The binder, an antibody Fv, covers a patch of strands and loops near the C-terminal end of a bacterial serine acetyltransferase sequence. This surface mixes exposed nonpolar side chains with aspartates and lysines.

Target sequence: MNVYKWYKVSRVLYEWKIPFIPGFITYLIRFIFGCYIPFSARIGKRTTLGYGGLGIVIHRRAIIGDNCIINAGVTIGGTSKKNNVPKLGDKVYVGTGAKILGPVSIGNNVVIGANAVVLKDIPDNCMVVGIPAKIVKTDINIDNYL

Starting design: VH: QVQLQQSDAELVKPGASVKISCKASGYNFTSNIIHWAKQKPEQGLEWIGYIAVSDGEIKYNEKFKGKATLTADKSSSTAYMQLNSLTSEDSAVYFCKRSGKDHWGQGTTLTVSS VL: DIQMTQSPASLSVSVGETVTITCRASENIDKEIAWYQQKQGKSPQLLVYAASKLADGVPSRFSGSGSGTQYSLKINSLQSEDFGSYYCQHTGGTPHTFGGGTRLEIK

A model of the two together, with the target as the first chain:
């Protein structure tokens, strides 16, 4: 059973302006899969929610591109008193337990290490690790990590 | 169209400092990393370091710590490299390059002469 | 720091020949290597990245190969426009060390 497909059904119904049902599906996702993947978040095509989405929390206004991998325990959230929320580009690998917090932009072709805490914008084509996340590689070939 | 336009050639005296510019256009300057390299004919290319424009994170080659200082100005889409305490060994062509794609500046020739 | 040992330092060859340039890393770099061509008075141009992938617009007579610490760039059926200097570069972790270069000259 694929949690992204459940999310996508909820998203399509939301785009059709069906009341109540998208929210109910988001509730069922939380109850059944143990994650918060709201219908209002924009999650691109072929993006994988790892381990059935277990422990993933995605902000209701987050934007996630195509061909990403979001592993278990990842938080993509906002910060207090800020309207802007995380935006991830395409081909982003987010390691288990990483936290992407606040009004940050993550570029394309990015690897975020397990348990990294991302508090600033991340450029294209790099790998970041640590708390707070720091660049450890540039000019990466993302296909080696996806 | 991506373009990295570097400042003009410089002729300077030993002991002086120089600041080489690299003006970017045609792409999202803030979301990218700018690398710098040095080239002497006999020694080939040497990597100097990079600056991540978004937050100013910098990494230097150990050979160039204290010699080179990298900065970037988001509002003008321009990266800078300052070279201090110039000697004849600093005479070279210096390049900037965008990370990820093959876009190089045209090079800036620095001549250090007494 | 990673060292990149490039050989040969120069080659004198004729049009139509096949050329191989090698680059040895001081430690495993996991195919995080690029190859550049530089014509006299010009900026370097990317030929190959990720050890074996051709950059856009690069003729198929160029190829890269290797793994671990040993890498090579091969030019089949060398053309007159292929003469110039060639460099390898470690591209993943820092430092992004260049090889010493290979000057390819017409015989």
């Amino acid at each position: 059973m694929n949690v992204y497909k459940w999310y996508k059904v909820s998203r399509v119904l939301y785009e059709w302006k069906i009341p109540f049902i998208p929210g109910f599906i988001t509730y069922l996702i939380r109850f059944i899969f143990g994650c918060y993947i709201p219908f209002s978040a924009r999650i691109g095509k072929r993006t994988t929610l790892g381990y059935g989405g277990l422990g993933i929390v995605i902000h209701r206004r987050a934007i996630i591109g195509d061909n990403c991998i979001i592993n278990a325990g990842v938080t993509i959230g906002g910060t207090s008193k800020k309207n802007n929320v995380p935006k991830l580009g395409d081909k982003v690998y987010v390691g288990t337990g990483a936290k992407i917090l606040g009004p940050v932009s993550i570029g394309n072709n990015v690897v975020i290490g397990a348990n990294a805490v991302v508090l600033k914008d991340i450029p294209d084509n790099c790998m970041v690790v640590g708390i707070p996340a720091k660049i450890v590689k540039t000019d990466i070939n993302i296909d080696n990590y996806l | 169209q991506v373009q990295l336009q570097q400042s003009d050639a410089e002729l300077v005296k030993p002991g002086a400092s120089v600041k080489i510019s690299c003006k970017a256009s045609g792409y999202n300057f803030t979301s990218n990393i700018i690398h710098w390299a040095k080239q002497k004919p006999e020694q080939g290319l040497e990597w100097i370091g990079y600056i991540a424009v978004s937050d100013g994170e910098i990494k230097y080659n150990e050979k160039f710590k204290g010699k080179a200082t990298l900065t970037a100005d988001k509002s003008s889409s321009t990266a800078y490299m300052q070279l201090n305490s110039l000697t004849s060994e600093d005479s070279a062509v210096y390049f900037c390059k965008r990370s990820g794609k093959d876009h190089w500046g045209q090079g800036t020739t620095l001549t250090v002469s007494s | 720091d990673i060292q990149m040992t490039q050989s040969p330092a120069s080659l004198s060859v004729s049009v139509g020949e096949t050329v191989t340039i090698t680059c040895r890393a001081s430690e495993n770099i996991d195919k995080e290597i690029a190859w550049y061509q530089q014509k006299q008075g010009k900026s370097p141009q990317l030929l190959v990245y990720a050890a074996s992938k051709l950059a856009d617009g690069v003729p198929s007579r160029f190829s890269g190969s290797g793994s671990g610490t040993q890498y090579s760039l091969k030019i089949n059926s060398l053309q007159s426009e292929d003469f110039g200097s060639y460099y390898c570069q470690h591209t993943g972790g820092t430092p992004h060390t260049f090889g010493g270069g290979t000057r390819l000259e017409i015989k």

Binder residues carry H: for the heavy chain or L: for the light, target residues have no prefix, and numbering is sequential along each chain. All structures and outcomes here are computed rather than measured, and real binding may differ. Each candidate is built on and compared with the reference, the best design so far.

## Candidate 1

Problem: H:S31 makes a backbone-to-backbone hydrogen bond with D124, H:N32 grazes P123 and D124, and H:E57 lies against I135, bonding to its backbone. How does H:S31N/H:N32Y/H:E57P alter recognition of the target?

Solution: Predicted recognition worsens sharply. Both hydrogen bonds disappear, as does one from H:S99 to D139, despite new light-chain bonds. Proline cannot replace glutamate's polar contact, which may contribute.

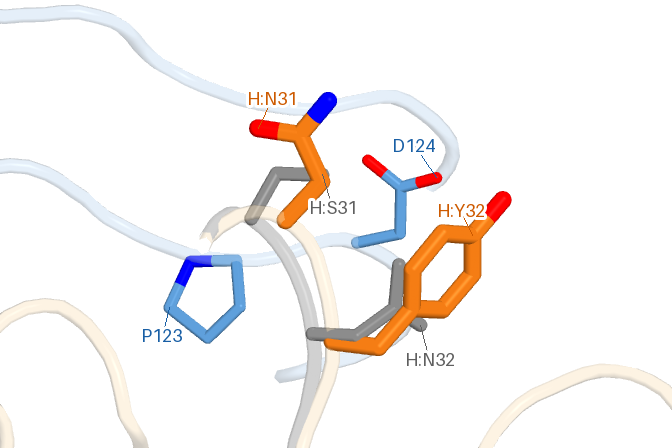
H:S31N/H:N32Y, with old side chains gray and new ones orange, beside target P123 and D124 in blue. These views use one predicted model apiece and draw its polar contacts as dashes; the discussion ignores those that don't recur across predictions.

## Candidate 2

Problem: H:I33 rests on P123 and T138, H:Y50 also meets T138, and the H:G100 backbone bonds to D139. Does binding survive H:I33G/H:Y50D/H:G100S intact?

Solution: No, it is predicted to weaken greatly. No reliable pose emerges, so lost nonpolar cover over T138 is only a plausible explanation.

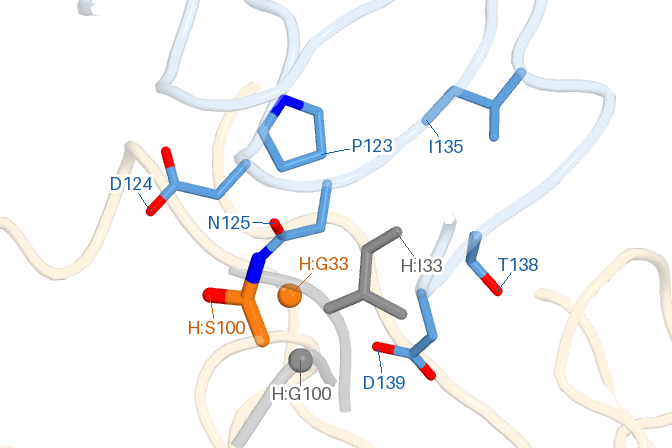
H:I33G/H:G100S with target P123, T138 and D139.

## Candidate 3

Problem: H:I33 spans P123 and T138, while H:S54 hydrogen-bonds to the D121 backbone. Does H:I33V/H:S54Y do anything to binding?

Solution: Yes, modelled binding becomes much weaker. The binder cannot be placed with confidence, so contacts cannot explain why.

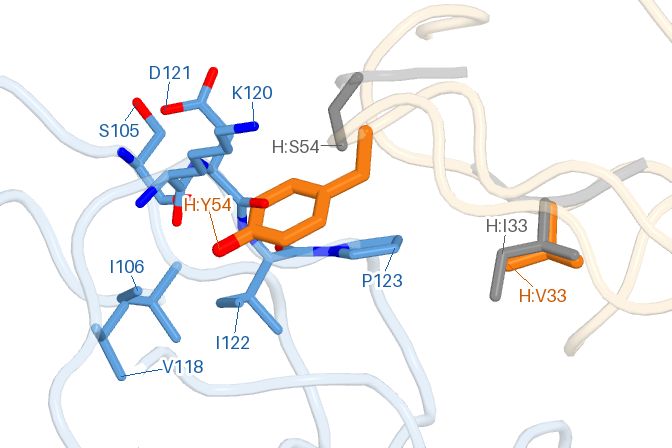
H:I33V/H:S54Y laid onto the reference pose, near target K120, D121 and P123.

## Candidate 4

Problem: H:S31 and H:S54 bond to the backbones of D124 and D121 respectively, and H:N32 brushes the same loop. Is H:S31R/H:N32S/H:S54P bad news for binding?

Solution: No, predicted binding rises, and this becomes the reference. H:R31 keeps the backbone bond and adds a salt bridge to D124, while H:P54 settles against D121 and P123. H:H35 gains a hydrogen bond to T138, and H:S99 one to the D139 backbone. Charge pairing and proline's compact, rigid ring may both help.

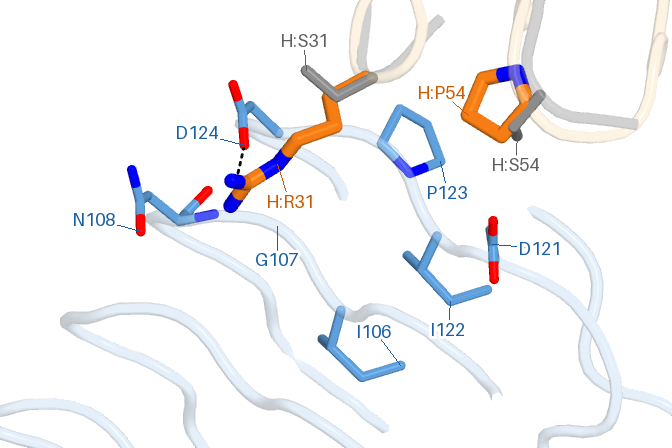
H:S31R/H:S54P with target D121, P123 and D124.

## Candidate 5

Problem: H:I33 covers P123 and T138, L:E32 lies along K137 in a salt bridge, and L:G93 skims V136 and K137. Is H:I33M/L:E32D/L:G93A harmful or helpful to the complex?

Solution: Harmful, by prediction. H:M33 keeps the same partners, and the shorter L:D32 retains the bridge without the packing. H:H35 loses its bonds to T138 and D139, and H:S99 its bond to the D139 backbone, suggesting a disturbed polar network.

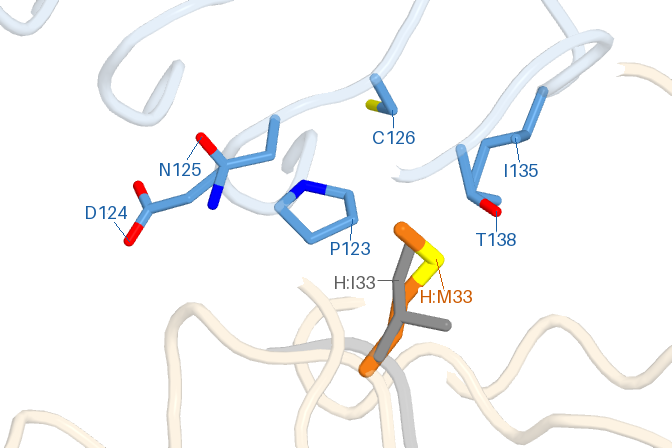
H:I33M with target P123 and T138.

## Candidate 6

Problem: L:T91 hardly reaches D139, and L:T94 has no consistent target contact. Should L:T91R/L:T94F bind worse than the reference?

Solution: No, it is expected to bind better and becomes the reference. L:R91 presses against D139, and L:F94 covers V136, K137 and T138. H:H35 and H:Y50 also gain packing. The added burial probably outweighs the hydrogen bonds to T138 lost by L:G92 and L:H96.

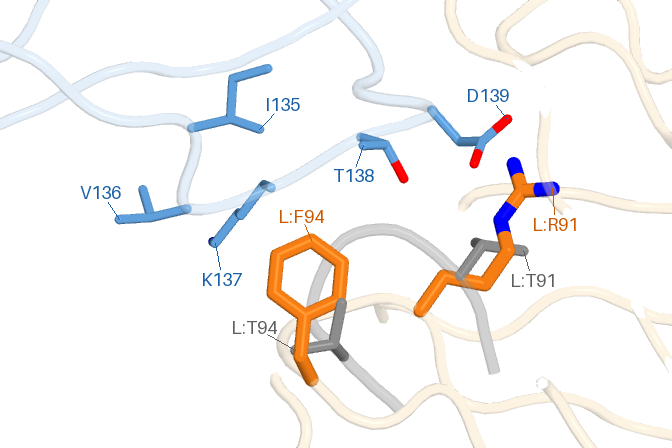
L:T91R/L:T94F along target I135 to D139.

## Candidate 7

Problem: H:R98 grazes D139, and L:E32 both leans on K137 and pairs with its charge. How does H:R98K/L:E32W alter recognition?

Solution: Predicted recognition is about unchanged, so the reference stays. H:K98 remains marginal, while L:W32 lies against K137 and I140. At K137, a bond from the L:G92 backbone appears and L:F94 packing is lost. The new contacts may roughly repay the lost salt bridge.

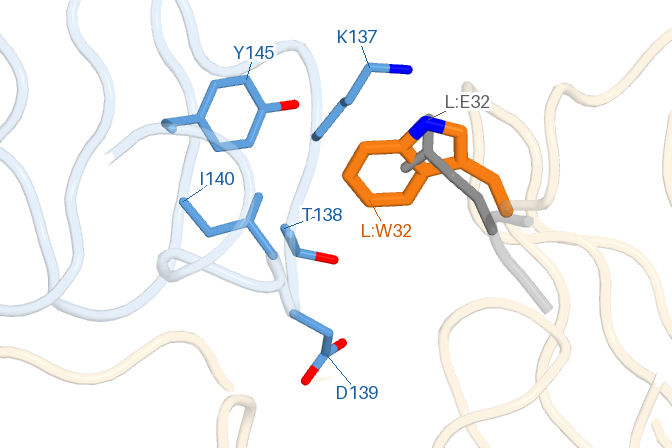
L:E32W with target K137 and I140.

## Candidate 8

Problem: H:S99 hydrogen-bonds to the side chain and backbone of D139, which L:R91 also contacts. Does binding survive H:S99Y/L:R91N intact?

Solution: No, computed binding falls steeply. H:Y99 meets N125 instead, and L:N91 only brushes T138 and D139. Tyrosine is probably too large to reproduce serine's close bonds, although the light-chain mutation may share responsibility.

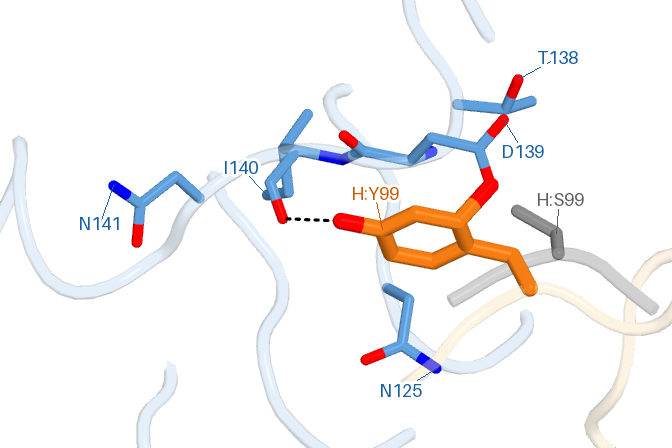
H:S99Y with target N125 and D139.

## Candidate 9

Problem: H:R31 holds D124 through packing, a salt bridge and a backbone bond, while H:D55 rests against K120. Does H:R31F/H:D55N do anything to binding?

Solution: Yes, it strengthens predicted binding and is carried forward as the reference. H:F31 gives up the salt bridge, keeps the backbone bond and lies over S105 and G107. H:N55 still meets K120 and adds a hydrogen bond to the D121 backbone. Small target residues likely leave room for the ring, and asparagine offers a hydrogen-bond donor that aspartate lacks.

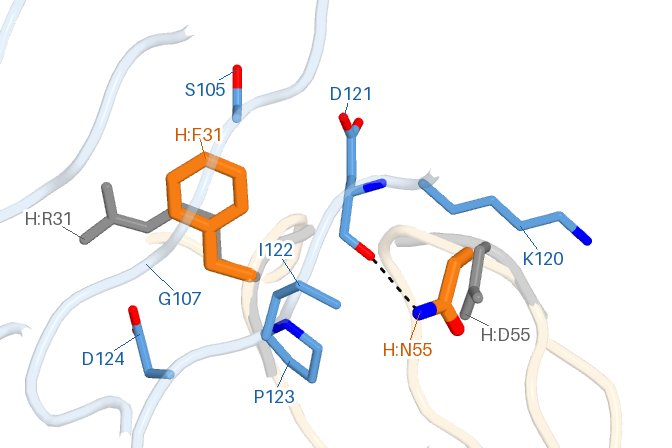
H:R31F/H:D55N with target S105, G107, K120, D121 and D124.

## Candidate 10

Problem: H:S99 hydrogen-bonds to D139, and L:G93 lightly touches V136. Is H:S99R/L:G93E bad news for binding?

Solution: Yes, modelled binding suffers. H:R99 forms a salt bridge with D139, but H:H35, H:K97 and H:G100 lose their links to that aspartate. L:E93 finds no stable partner. Arginine seems to displace a network worth more than its own bridge.

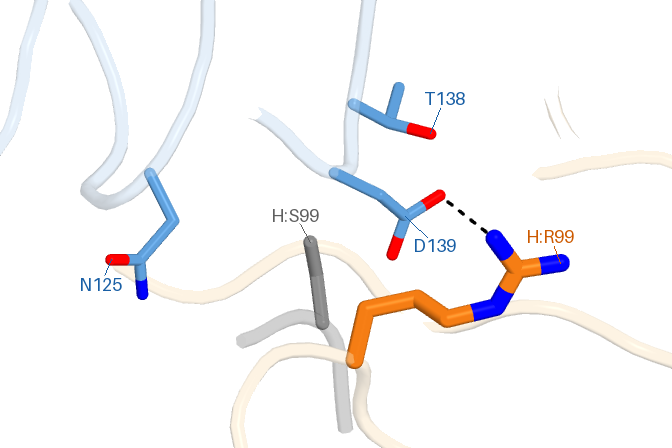
H:S99R with target N125, T138 and D139.

## Candidate 11

Problem: H:H35 bonds to T138 and D139, H:Y50 covers I135 and T138, and H:N55 meets K120 and bonds to the D121 backbone. Is H:H35N/H:Y50W/H:N55I harmful or helpful?

Solution: It is predicted to be very harmful. H:N35 loses steady contact, H:W50 keeps tyrosine's partners, and H:I55 touches K120 and D121 without the hydrogen bond. Lost polar contacts are the likeliest cause: asparagine is shorter than histidine, and isoleucine's side chain cannot hydrogen-bond.

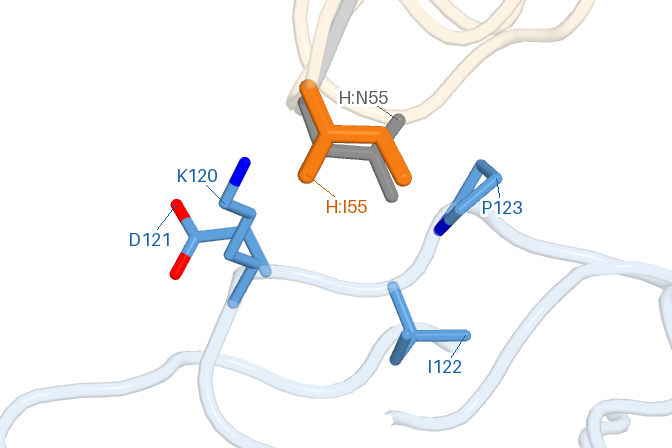
H:N55I with target K120 and D121.

## Candidate 12

Problem: H:Y50 sits against I135 and T138, and H:P54 against D121 and P123. Should H:Y50I/H:P54E bind worse than the reference?

Solution: Yes, weaker binding is expected. H:I50 scarcely reaches T138, while H:E54 leaves P123 and brings negative charge close to D121. Reduced packing and repulsion probably both count.

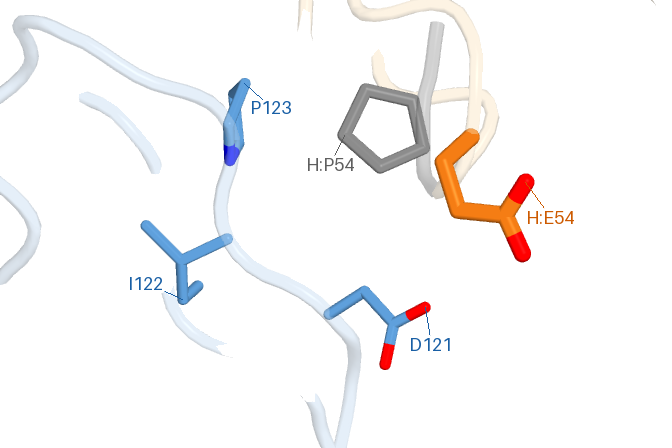
H:P54E with target D121, I122 and P123.

## Candidate 13

Problem: H:Y50 covers I135 and T138, H:E57 lies along K134 and I135 and bonds to the latter's backbone, and L:R91 contacts D139. How does H:Y50S/H:E57R/L:R91Y alter recognition?

Solution: Computed recognition worsens. L:Y91 still meets D139, but H:S50 has no lasting contact, and H:R57 loses I135 while placing positive charge beside K134. The missing ring and the like charges are plausible causes.

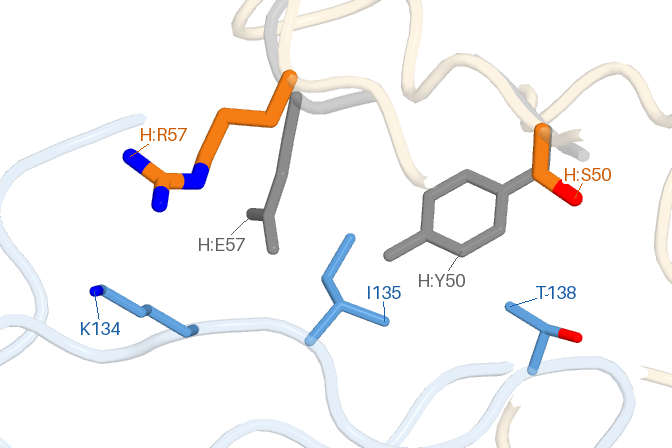
H:Y50S/H:E57R with target K134, I135 and T138.

## Candidate 14

Problem: H:Y50 rests on I135 and T138, and H:S99 bonds to D139. Does binding survive H:Y50R/H:S99K intact?

Solution: No, predicted binding weakens greatly. H:R50 bonds to the I135 backbone but leaves T138. H:K99 lies against D124 and N125 rather than D139, which also loses its links to H:H35 and H:K97. A long replacement for H:S99 again appears to disrupt this network.

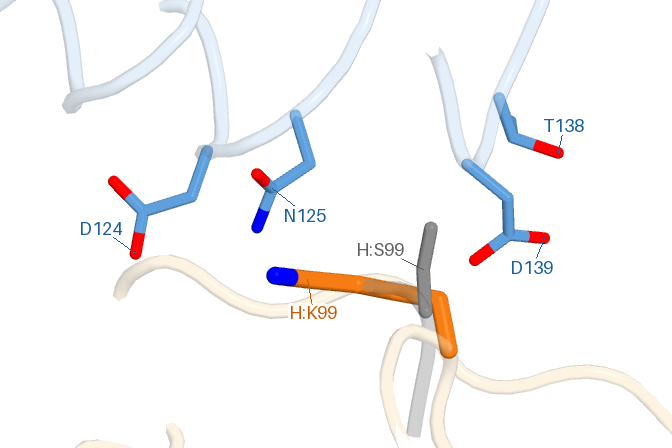
H:S99K with target D124, N125 and D139.

## The resulting design

Candidate 9 is the overall best and is predicted to bind far better than the start. It carries H:S31F/H:N32S/H:S54P/H:D55N/L:T91R/L:T94F.

Final sequence: VH: QVQLQQSDAELVKPGASVKISCKASGYNFTFSIIHWAKQKPEQGLEWIGYIAVPNGEIKYNEKFKGKATLTADKSSSTAYMQLNSLTSEDSAVYFCKRSGKDHWGQGTTLTVSS VL: DIQMTQSPASLSVSVGETVTITCRASENIDKEIAWYQQKQGKSPQLLVYAASKLADGVPSRFSGSGSGTQYSLKINSLQSEDFGSYYCQHRGGFPHTFGGGTRLEIK

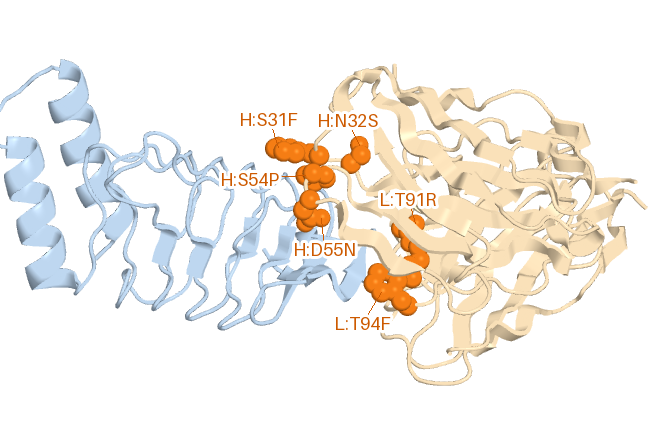
The final complex, with the target pale blue, the binder pale orange and side chains that differ from the start as orange spheres.

Mutations always come in groups here, so preferences at single positions are inferences. The predictions favor a polar network around T138 and D139: histidine at H:35, a small hydrogen-bonding serine at H:99, the H:G100 backbone and the charge of H:K97, with L:R91 packed alongside. Around it they favor nonpolar cover, with H:I33 on P123 and T138, and the rings of H:Y50 and L:F94 along the strand from I135 to T138.

On the neighbouring loops, they favor phenylalanine at H:31 with its backbone bond to D124 preserved, compact proline at H:54 and a neutral hydrogen-bond donor at H:55. Glutamate suits H:57 beside K134, while L:32 appears to accept either glutamate or tryptophan against K137.

The predictions argue against enlarging H:S99, replacing H:I33, H:H35 or H:Y50, and placing like charges beside D121 or K134. They also disfavor adding a salt bridge at the expense of the existing bonds to D139.